Nanobody swaps against a phage tail fiber assembly protein

The target is a tail fiber assembly protein, or possibly one domain of it, from an unclassified Caudoviricetes phage. The site combines a strand and its adjoining loop, a helix bearing a tryptophan, and a nearby acidic stretch.

Target sequence: MAITCTWSVSDMQHTDATGGVFLVYWSCVAASDGTPSYTATEGGKLRCEPDPSAPGYIAYADLTEADVLGWVYNSLIEGDETAAEAKARVEADRTAKVQGQIDRAATTASGVPWSTDPEIVGPVE

Starting nanobody (VHH): QVQLVESGGGLVQPGRSLRLSCAASGYTVSDYNMAWYRQAPGKQRELVASILLYGMILYADSVKGRFTISRDNGKNTVYLQMNSLKPEDTAVYYCNVLNIKYWGQGTQVTVSS

Modelled complex:
């Protein structure tokens, strides 16, 4: 099974007068391919402050999801990580969670021995 | 030759304020994502505030509403205004370009009654 992490921004709040974003709702979803698909989600709210005096200030209408995810990665830094390292850490943690679900499904069975039907062995939902 | 020098630390009582300065040479601070970090004894260094290119400022949850990062491009200096200081703010404070793993001496902030 392959596990893929997908980052997204589901919503933002901005000050109408300036277009300045002050709140971002984000998530990172690790998901396995196949059926069933196992998932693990990390998510949160990022509170931030626009700095309109900055050279090259990006207007609200010109923001991309990649720009905003850059802010999210920077907000996740622990210790002296780079933003790329923080991103990778969150992805690794979510991936390990999904892998644990896969491993348990591969080694767990359900049913009762007194049933007239054969006991079913396979992935746990 | 690139150099960042932190200053403005000290011993203060809880509820008081300090302003930290980060004077840069060899950098133009407006060209980089700049940040303040802190490290308390026995703890991992943590990002406190960052001032990103193209107009975004980020704060750690523990300091929001109390700390303000700013830059003065004319003086090539980044500031951290720290208000309503608490004992848990006690740490060595470092200025750096975000994502760079070289560290100066920092400036000690001690909040104690």
């Amino acid at each position: 099974m392959a596990i893929t992490c997908t980052w997204s921004v589901s919503d933002m709040q901005h000050t109408d007068a300036t277009g300045g974003v002050f709140l971002v709702y984000w998530s990172c979803v690790a998901a396995s391919d196949g059926t069933p698909s196992y998932t693990a989600t990390e998510g949160g709210k990022l509170r931030c402050e626009p700095d309109p005096s900055a050279p090259g200030y990006i207007a609200y209408a010109d923001l991309t999801e990649a720009d905003v995810l850059g802010w999210v990665y920077n907000s996740l830094i622990e210790g002296d990580e780079t933003a790329a390292e923080a991103k990778a850490r969150v992805e690794a943690d979510r991936t390990a969670k999904v892998q644990g679900q896969i491993d348990r499904a591969a080694t767990t069975a359900s049913g009762v021995p007194w049933s007239t039907d054969p006991e079913i062995v396979g992935p746990v939902e | 030759q690139v150099q960042l020098v932190e200053s403005g630390g000290g011993l203060v009582q809880p509820g008081r304020s300090l302003r930290l300065s980060c004077a840069a040479s060899g950098y133009t601070v407006s060209d980089y994502n700049m940040a303040w970090y802190r490290q308390a004894p026995g703890k991992q260094r943590e990002l406190v505030a960052s001032i990103l290119l193209y107009g975004m400022i980020l704060y750690a949850d523990s300091v929001k509403g109390r700390f303000t990062i700013s830059r003065d491009n004319g003086k090539n200096t980044v500031y951290l205004q720290m208000n309503s200081l608490k004992p848990e703010d006690t740490a060595v404070y470092y200025c750096n370009v975000l994502n760079i793993k070289y560290w100066g001496q920092g400036t000690q902030v001690t909040v104690s009654s």

Residues are numbered sequentially along each chain, not by an antibody scheme. At the start, the binder's CDR2 lies along target L46 to D51 and reaches target G56, I58 and W71. CDR3 meets target N74, T82, A83 and E85, while framework residues cover target I77, G79 and D80. All structures and changes in binding here are computer predictions, with nothing measured in the lab.

1. Y54->V + M56->I + L58->I, all in CDR2. The modelled interface improves. Each new side chain touches less: V54 only grazes the target loop, I56 keeps target C48 and W71 but leaves E49 and P50, and binder I58 retains just target S75. Meanwhile, binder L52 gains target N74, and binder L53 forms a backbone hydrogen bond with target G56. Shorter side chains may let CDR2 settle closer, though no swap can be credited alone. All three carry forward.

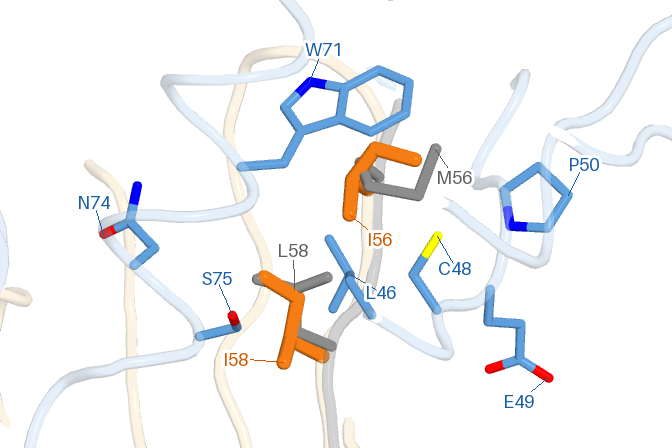
M56->I + L58->I near target C48, W71 and S75, with old side chains gray, new ones orange and target residues blue. Dashes in these pictures mark polar contacts in a single prediction; the text follows the consensus of the predictions, so the two can differ.

2. L98->W, in CDR3. The modelled interface deteriorates sharply. Leucine rests against target I77, whereas tryptophan lies on target N74. Binder L47 and L52 lose their contacts with I77 and N74, respectively, suggesting that the large ring displaces its neighbours. L98 stays.

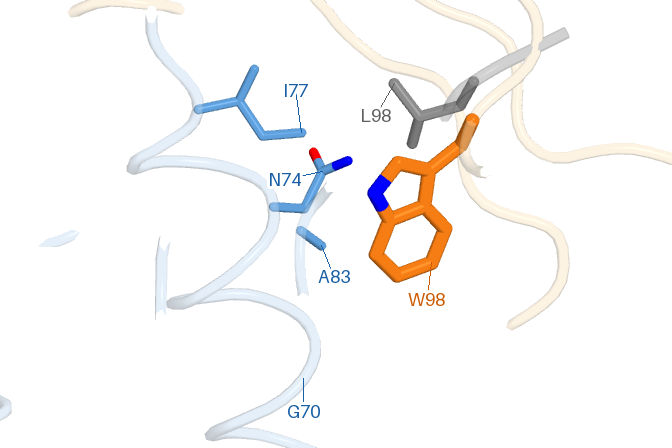
L98->W beside target G70, N74, I77 and A83.

3. I56->Y, in CDR2. This improves the modelled interface. Tyrosine keeps isoleucine's contacts with target C48 and W71, extends to target V21, P50 and Y57, and hydrogen bonds to the target backbone at V21 and I58. Its ring seems to fill a largely nonpolar recess while its hydroxyl reaches polar backbone atoms. Nearby, the backbone bond from binder L53 to target G56 gives way to one from binder V54 to target I58. This becomes the best design so far.

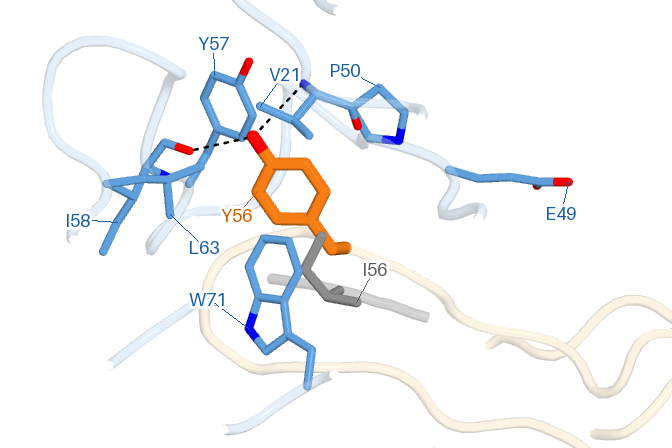
I56->Y among target V21, P50, Y57, I58 and W71.

4. G55->N, in CDR2. The modelled interface deteriorates greatly. Glycine shares a backbone hydrogen bond with target D51, but the asparagine variant cannot be placed reliably, leaving no new contacts to read. The loop may depend on glycine's small size or backbone freedom. The swap is dropped.

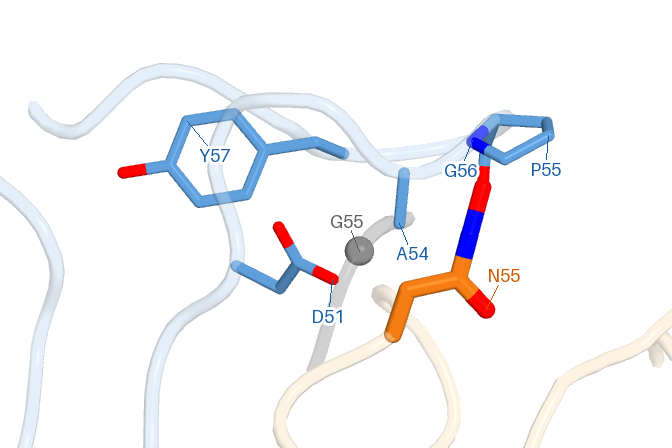
G55->N near target D51, A54, P55 and G56.

5. I57->V + Y59->S + N99->F, across CDR2 and CDR3. A large deterioration of the modelled interface follows. V57 preserves the backbone bond to target E49, but serine loses tyrosine's packing on that residue. F99 finds no stable partner, whereas asparagine touches target T82 and A83 and hydrogen bonds to the A83 backbone, which a phenyl ring cannot do. Either loss could matter, and none of the swaps is kept.

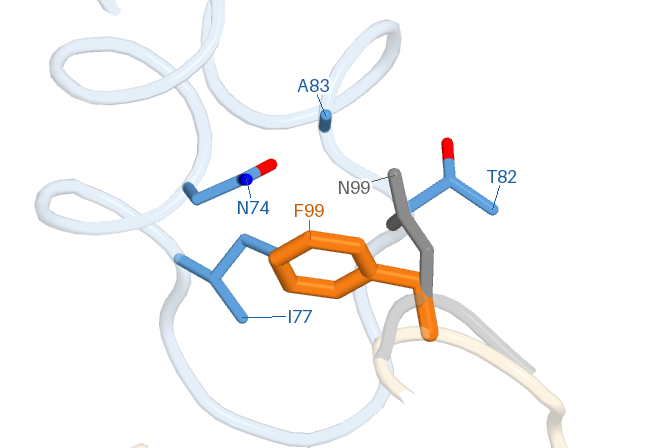
N99->F with target N74, I77, T82 and A83.

6. G55->Y. The modelled interface deteriorates severely. Where glycine bonds to the backbone of target D51, tyrosine yields no dependable binding arrangement. Together with round 4, this suggests that even a modest side chain is hard to accommodate. G55 stays.

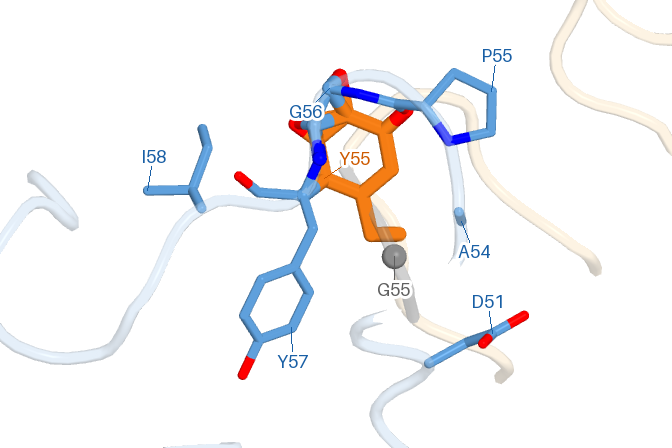
G55->Y beside target D51 and the loop from A54 to I58.

7. L98->S. The modelled interface deteriorates. In the best design so far, leucine leans on target N74, which serine only brushes. Binder N99 also loses its hydrogen bond to target A83, and gains elsewhere, including a salt bridge from binder D61 to target R47, do not compensate. Given round 2, a medium nonpolar side chain seems to fit best, and leucine is retained.

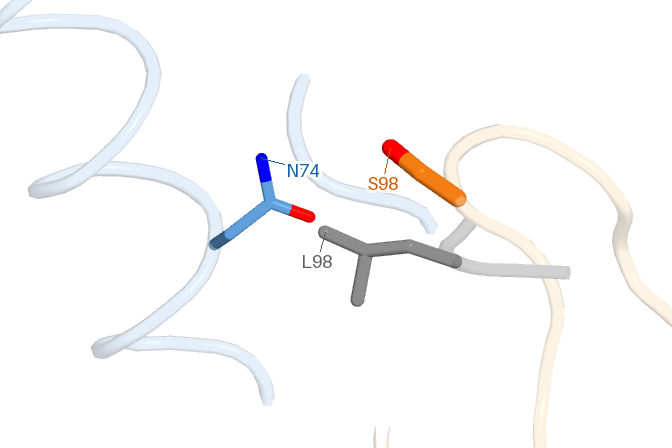
L98->S next to target N74.

8. V54->Y + Y56->M + I57->K. Here the modelled interface deteriorates strongly. Y54 touches target G56 and I58 but lacks valine's backbone bond to the latter. M56 covers target C48 to P50 and W71 without tyrosine's hydrogen bonds. K57 adds packing on target E49 and D51, while binder R45 loses its salt bridge to target D80. The lost polar contacts plausibly outweigh the new packing, and the set is discarded.

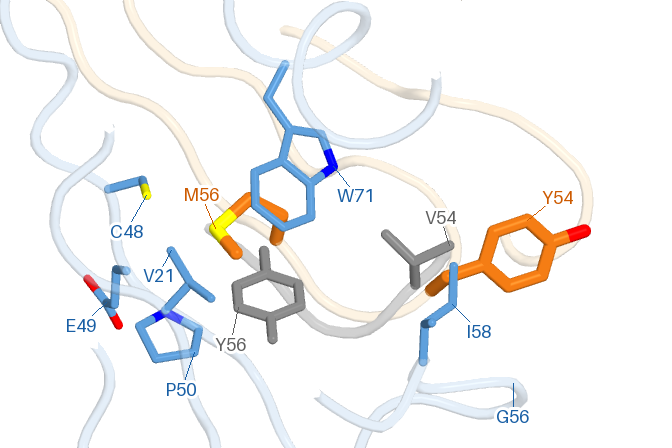
Y56->M + V54->Y near target V21, P50, I58 and W71.

9. L53->T + Y56->M + I57->K. The modelled interface deteriorates. T53 makes a backbone bond with target G56, which leucine only skims, and the positive K57 forms a salt bridge with target E49. These gains apparently fall short of replacing Y56's hydrogen bonds and binder V54's hold on target I58. The round 3 design remains the best design so far.

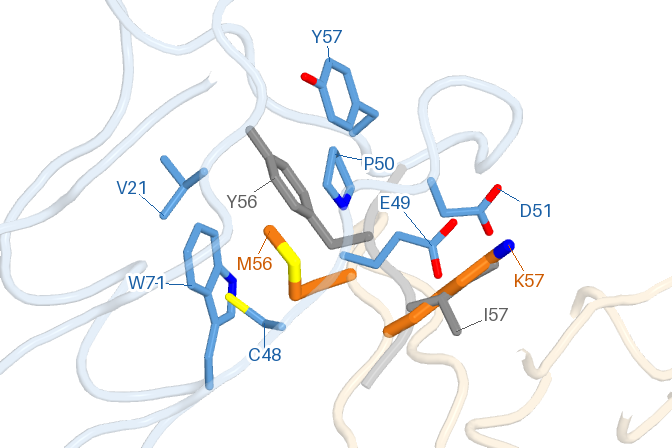
Y56->M + I57->K with target V21, E49, D51 and W71.

10. L53->P + Y56->R + I57->K. The modelled interface deteriorates steeply. The binder's placement is too uncertain for contacts to explain why. Proline may constrain CDR2, and arginine may bring charge into tyrosine's mostly nonpolar surroundings. Nothing carries forward.

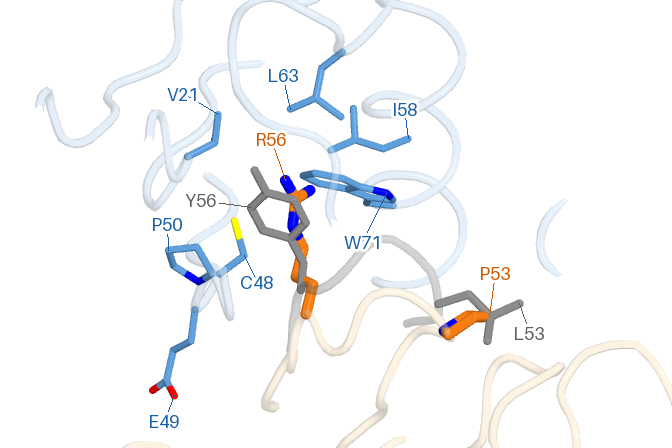
Y56->R + L53->P, overlaid on the earlier design's pose, near target V21, P50, I58 and W71.

11. V54->M + I57->H + I58->L. The modelled interface improves. M54 keeps valine's backbone bond to target I58 and its packing on target I58 and W71, and its longer, flexible chain also reaches target D67. H57 preserves the backbone bond to target E49. L58, the starting residue restored, holds target C48 and W71 but leaves L46, and binder W103 gains target D80. Methionine's reach is a plausible contributor, though the round does not isolate it. All three swaps enter the best design so far.

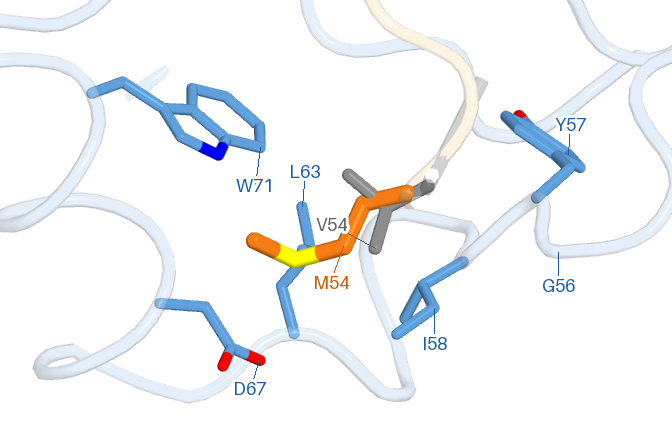
V54->M among target I58, L63, D67 and W71.

12. L53->T + Y56->I + H57->K. With these, the modelled interface deteriorates. T53 bonds to the backbone of target G56 and K57 pairs with target E49, but I56 lacks tyrosine's hydrogen bonds to target V21 and I58. In the binder's framework, R45 loses both its backbone bond to target G79 and its salt bridge to D80. The trade resembles round 9 and is not kept.

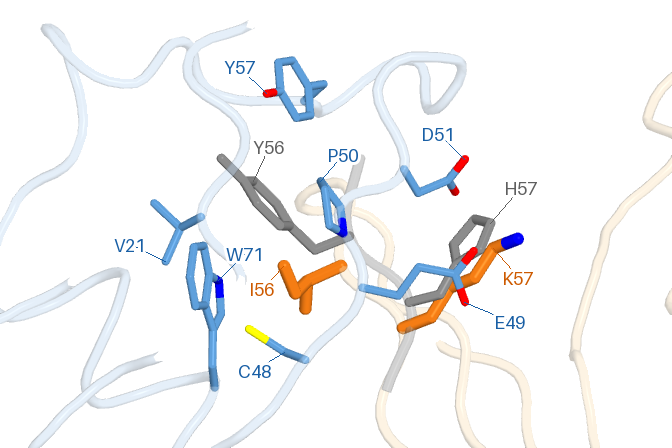
Y56->I + H57->K near target V21, E49, D51 and W71.

13. L53->G + Y56->I + L58->Q. The modelled interface deteriorates greatly, with no trustworthy placement from which to read contacts. Binder Y56 and L58 both lie against target W71 beforehand, so shrinking one and making the other polar may undo that nonpolar cluster. Glycine could also loosen the loop. The swaps are dropped.

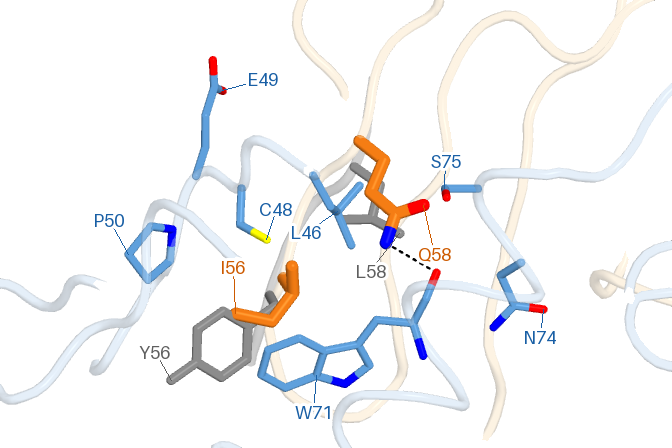
Y56->I + L58->Q beside target L46, C48, W71 and N74.

14. L53->S + M54->Y + Y56->M. A severe deterioration of the modelled interface results. The swaps replace M54 and Y56, which each hydrogen bond to target I58 and touch target W71. The variant has no reliable binding position, so the cause stays unresolved. The round 11 design stands.

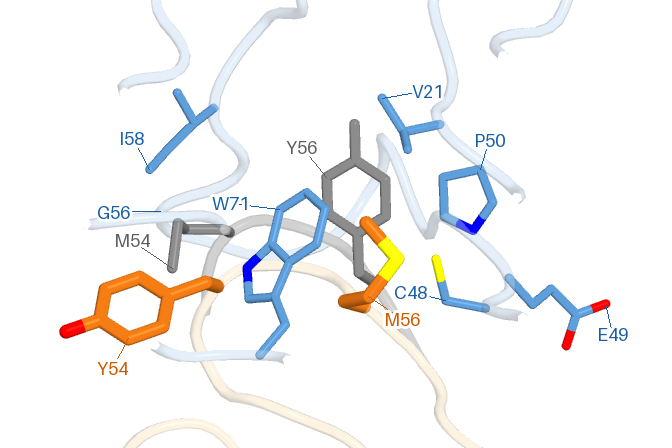
Y56->M + M54->Y with target V21, G56, I58 and W71.

15. M54->F + G55->R + N99->E. The modelled interface deteriorates sharply. F54 touches target I58 and D67 but loses methionine's backbone bond and its contact with target W71. R55 keeps the backbone bond to target D51 and adds packing on target D51, A54 and Y57, so a side chain can be placed here. E99 loses the bond to the backbone of target A83, perhaps because glutamate lacks asparagine's hydrogen bond donor. The effects cannot be separated, and all three swaps are set aside.

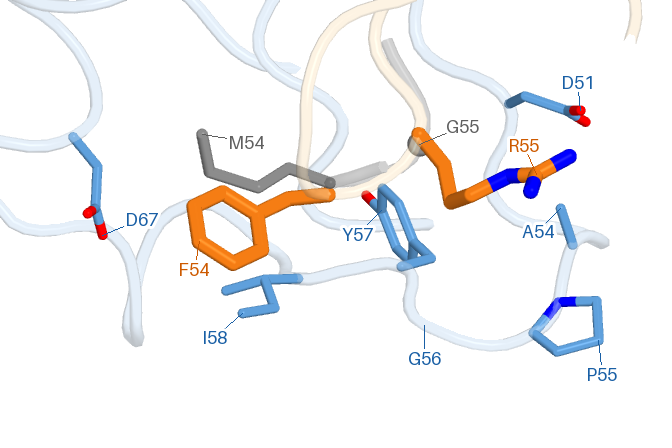
G55->R + M54->F near target D51, Y57, I58 and D67.

16. Y56->L. The modelled interface deteriorates heavily. Leucine is nonpolar but has neither tyrosine's length nor a hydroxyl for the target backbone at V21 and I58. That explanation rests on chemistry, since the variant's own contacts are too uncertain to read. Y56 stays.

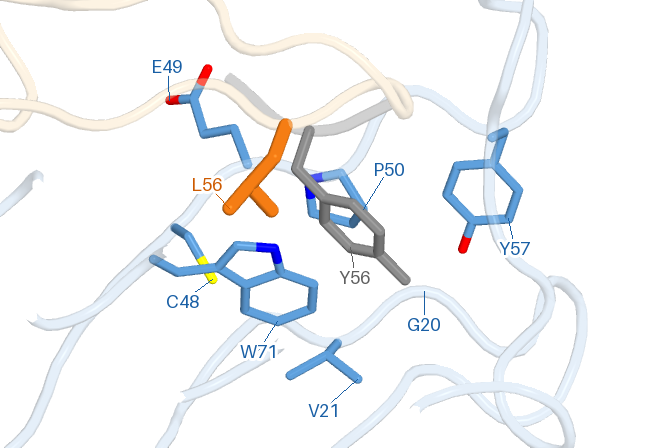
Y56->L among target V21, C48, P50, Y57 and W71.

17. Y56->I. Again the modelled interface deteriorates greatly. Isoleucine sits against target C48, P50 and W71, but no longer reaches target V21 or Y57 and makes none of tyrosine's hydrogen bonds. Binder M54 also loses its backbone bond to target I58. This mirrors round 3 and suggests that tyrosine helps seat the neighbouring backbone too. The swap is discarded.

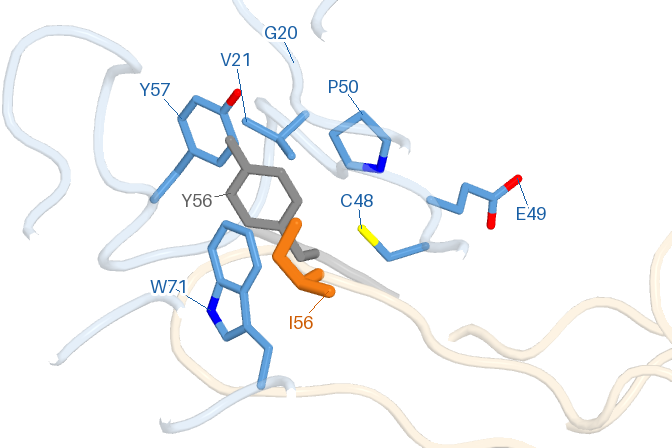
Y56->I with target V21, C48, P50, Y57 and W71.

18. Y56->G + Y59->R + L98->Q. The modelled interface deteriorates by a wide margin, and no credible arrangement emerges. The swaps remove the ring beside target W71, replace the one on target E49, and turn the leucine on target N74 into a polar residue. Any of these could contribute, and none is kept.

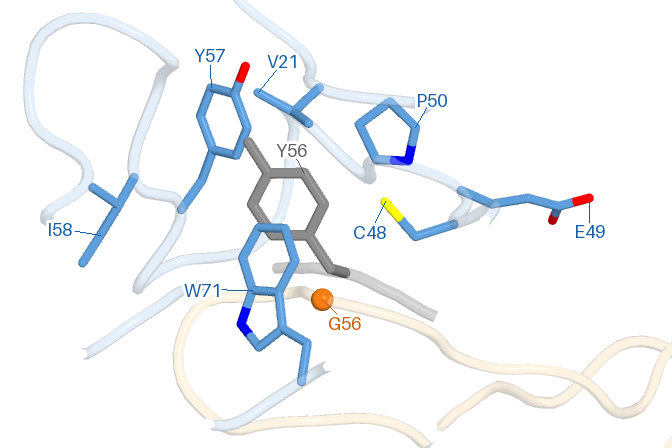
Y56->G, superimposed on the earlier design's pose, with target V21, P50, Y57, I58 and W71.

19. L53->T + Y56->M + H57->K. The modelled interface deteriorates strongly. T53 again gains the backbone bond to target G56, and K57 the salt bridge to target E49. However, M56 offers only packing, binder M54 loses its backbone bond to target I58, and binder R45 loses its salt bridge to target D80. The new charge pair seems a poor exchange for these contacts, and the set is dropped.

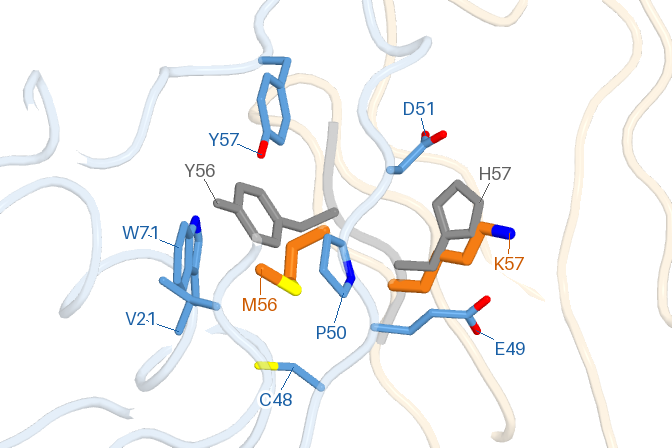
Y56->M + H57->K beside target C48, E49, P50, D51 and W71.

The best design overall comes from round 11. Its modelled interface is predicted with confidence and greatly improved over the start, from which it differs by Y54->M + M56->Y + I57->H.

Final sequence: QVQLVESGGGLVQPGRSLRLSCAASGYTVSDYNMAWYRQAPGKQRELVASILLMGYHLYADSVKGRFTISRDNGKNTVYLQMNSLKPEDTAVYYCNVLNIKYWGQGTQVTVSS

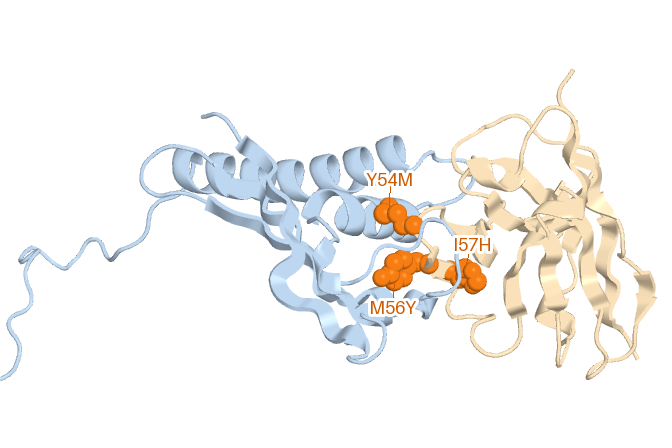
The whole final complex, with the target pale blue, the binder pale orange and side chains that differ from the start as orange spheres.

The predictions favor a CDR2 whose backbone hydrogen bonds to target E49, D51 and I58 while its side chains at 52, 54, 56 and 58 gather around target W71. The clearest preference is tyrosine at binder position 56, which combines ring packing with hydrogen bonds to the target backbone. Glycine is favored at 55. Flexible, nonpolar methionine at 54, histidine at 57 and leucine at 58 are supported only as a group, and position 57 keeps its backbone bond with several different side chains.

Around that core, the favored binder keeps Y59 against target E49, a medium nonpolar residue at 98 against target N74, and N99 hydrogen bonded to target A83. Binder R45 and K101 supply positive charges for target D80 and E85, although neither is varied here. The predictions argue against adding a side chain at 55, making 98 much larger or small and polar, and giving up Y56, even alongside a new salt bridge to target E49.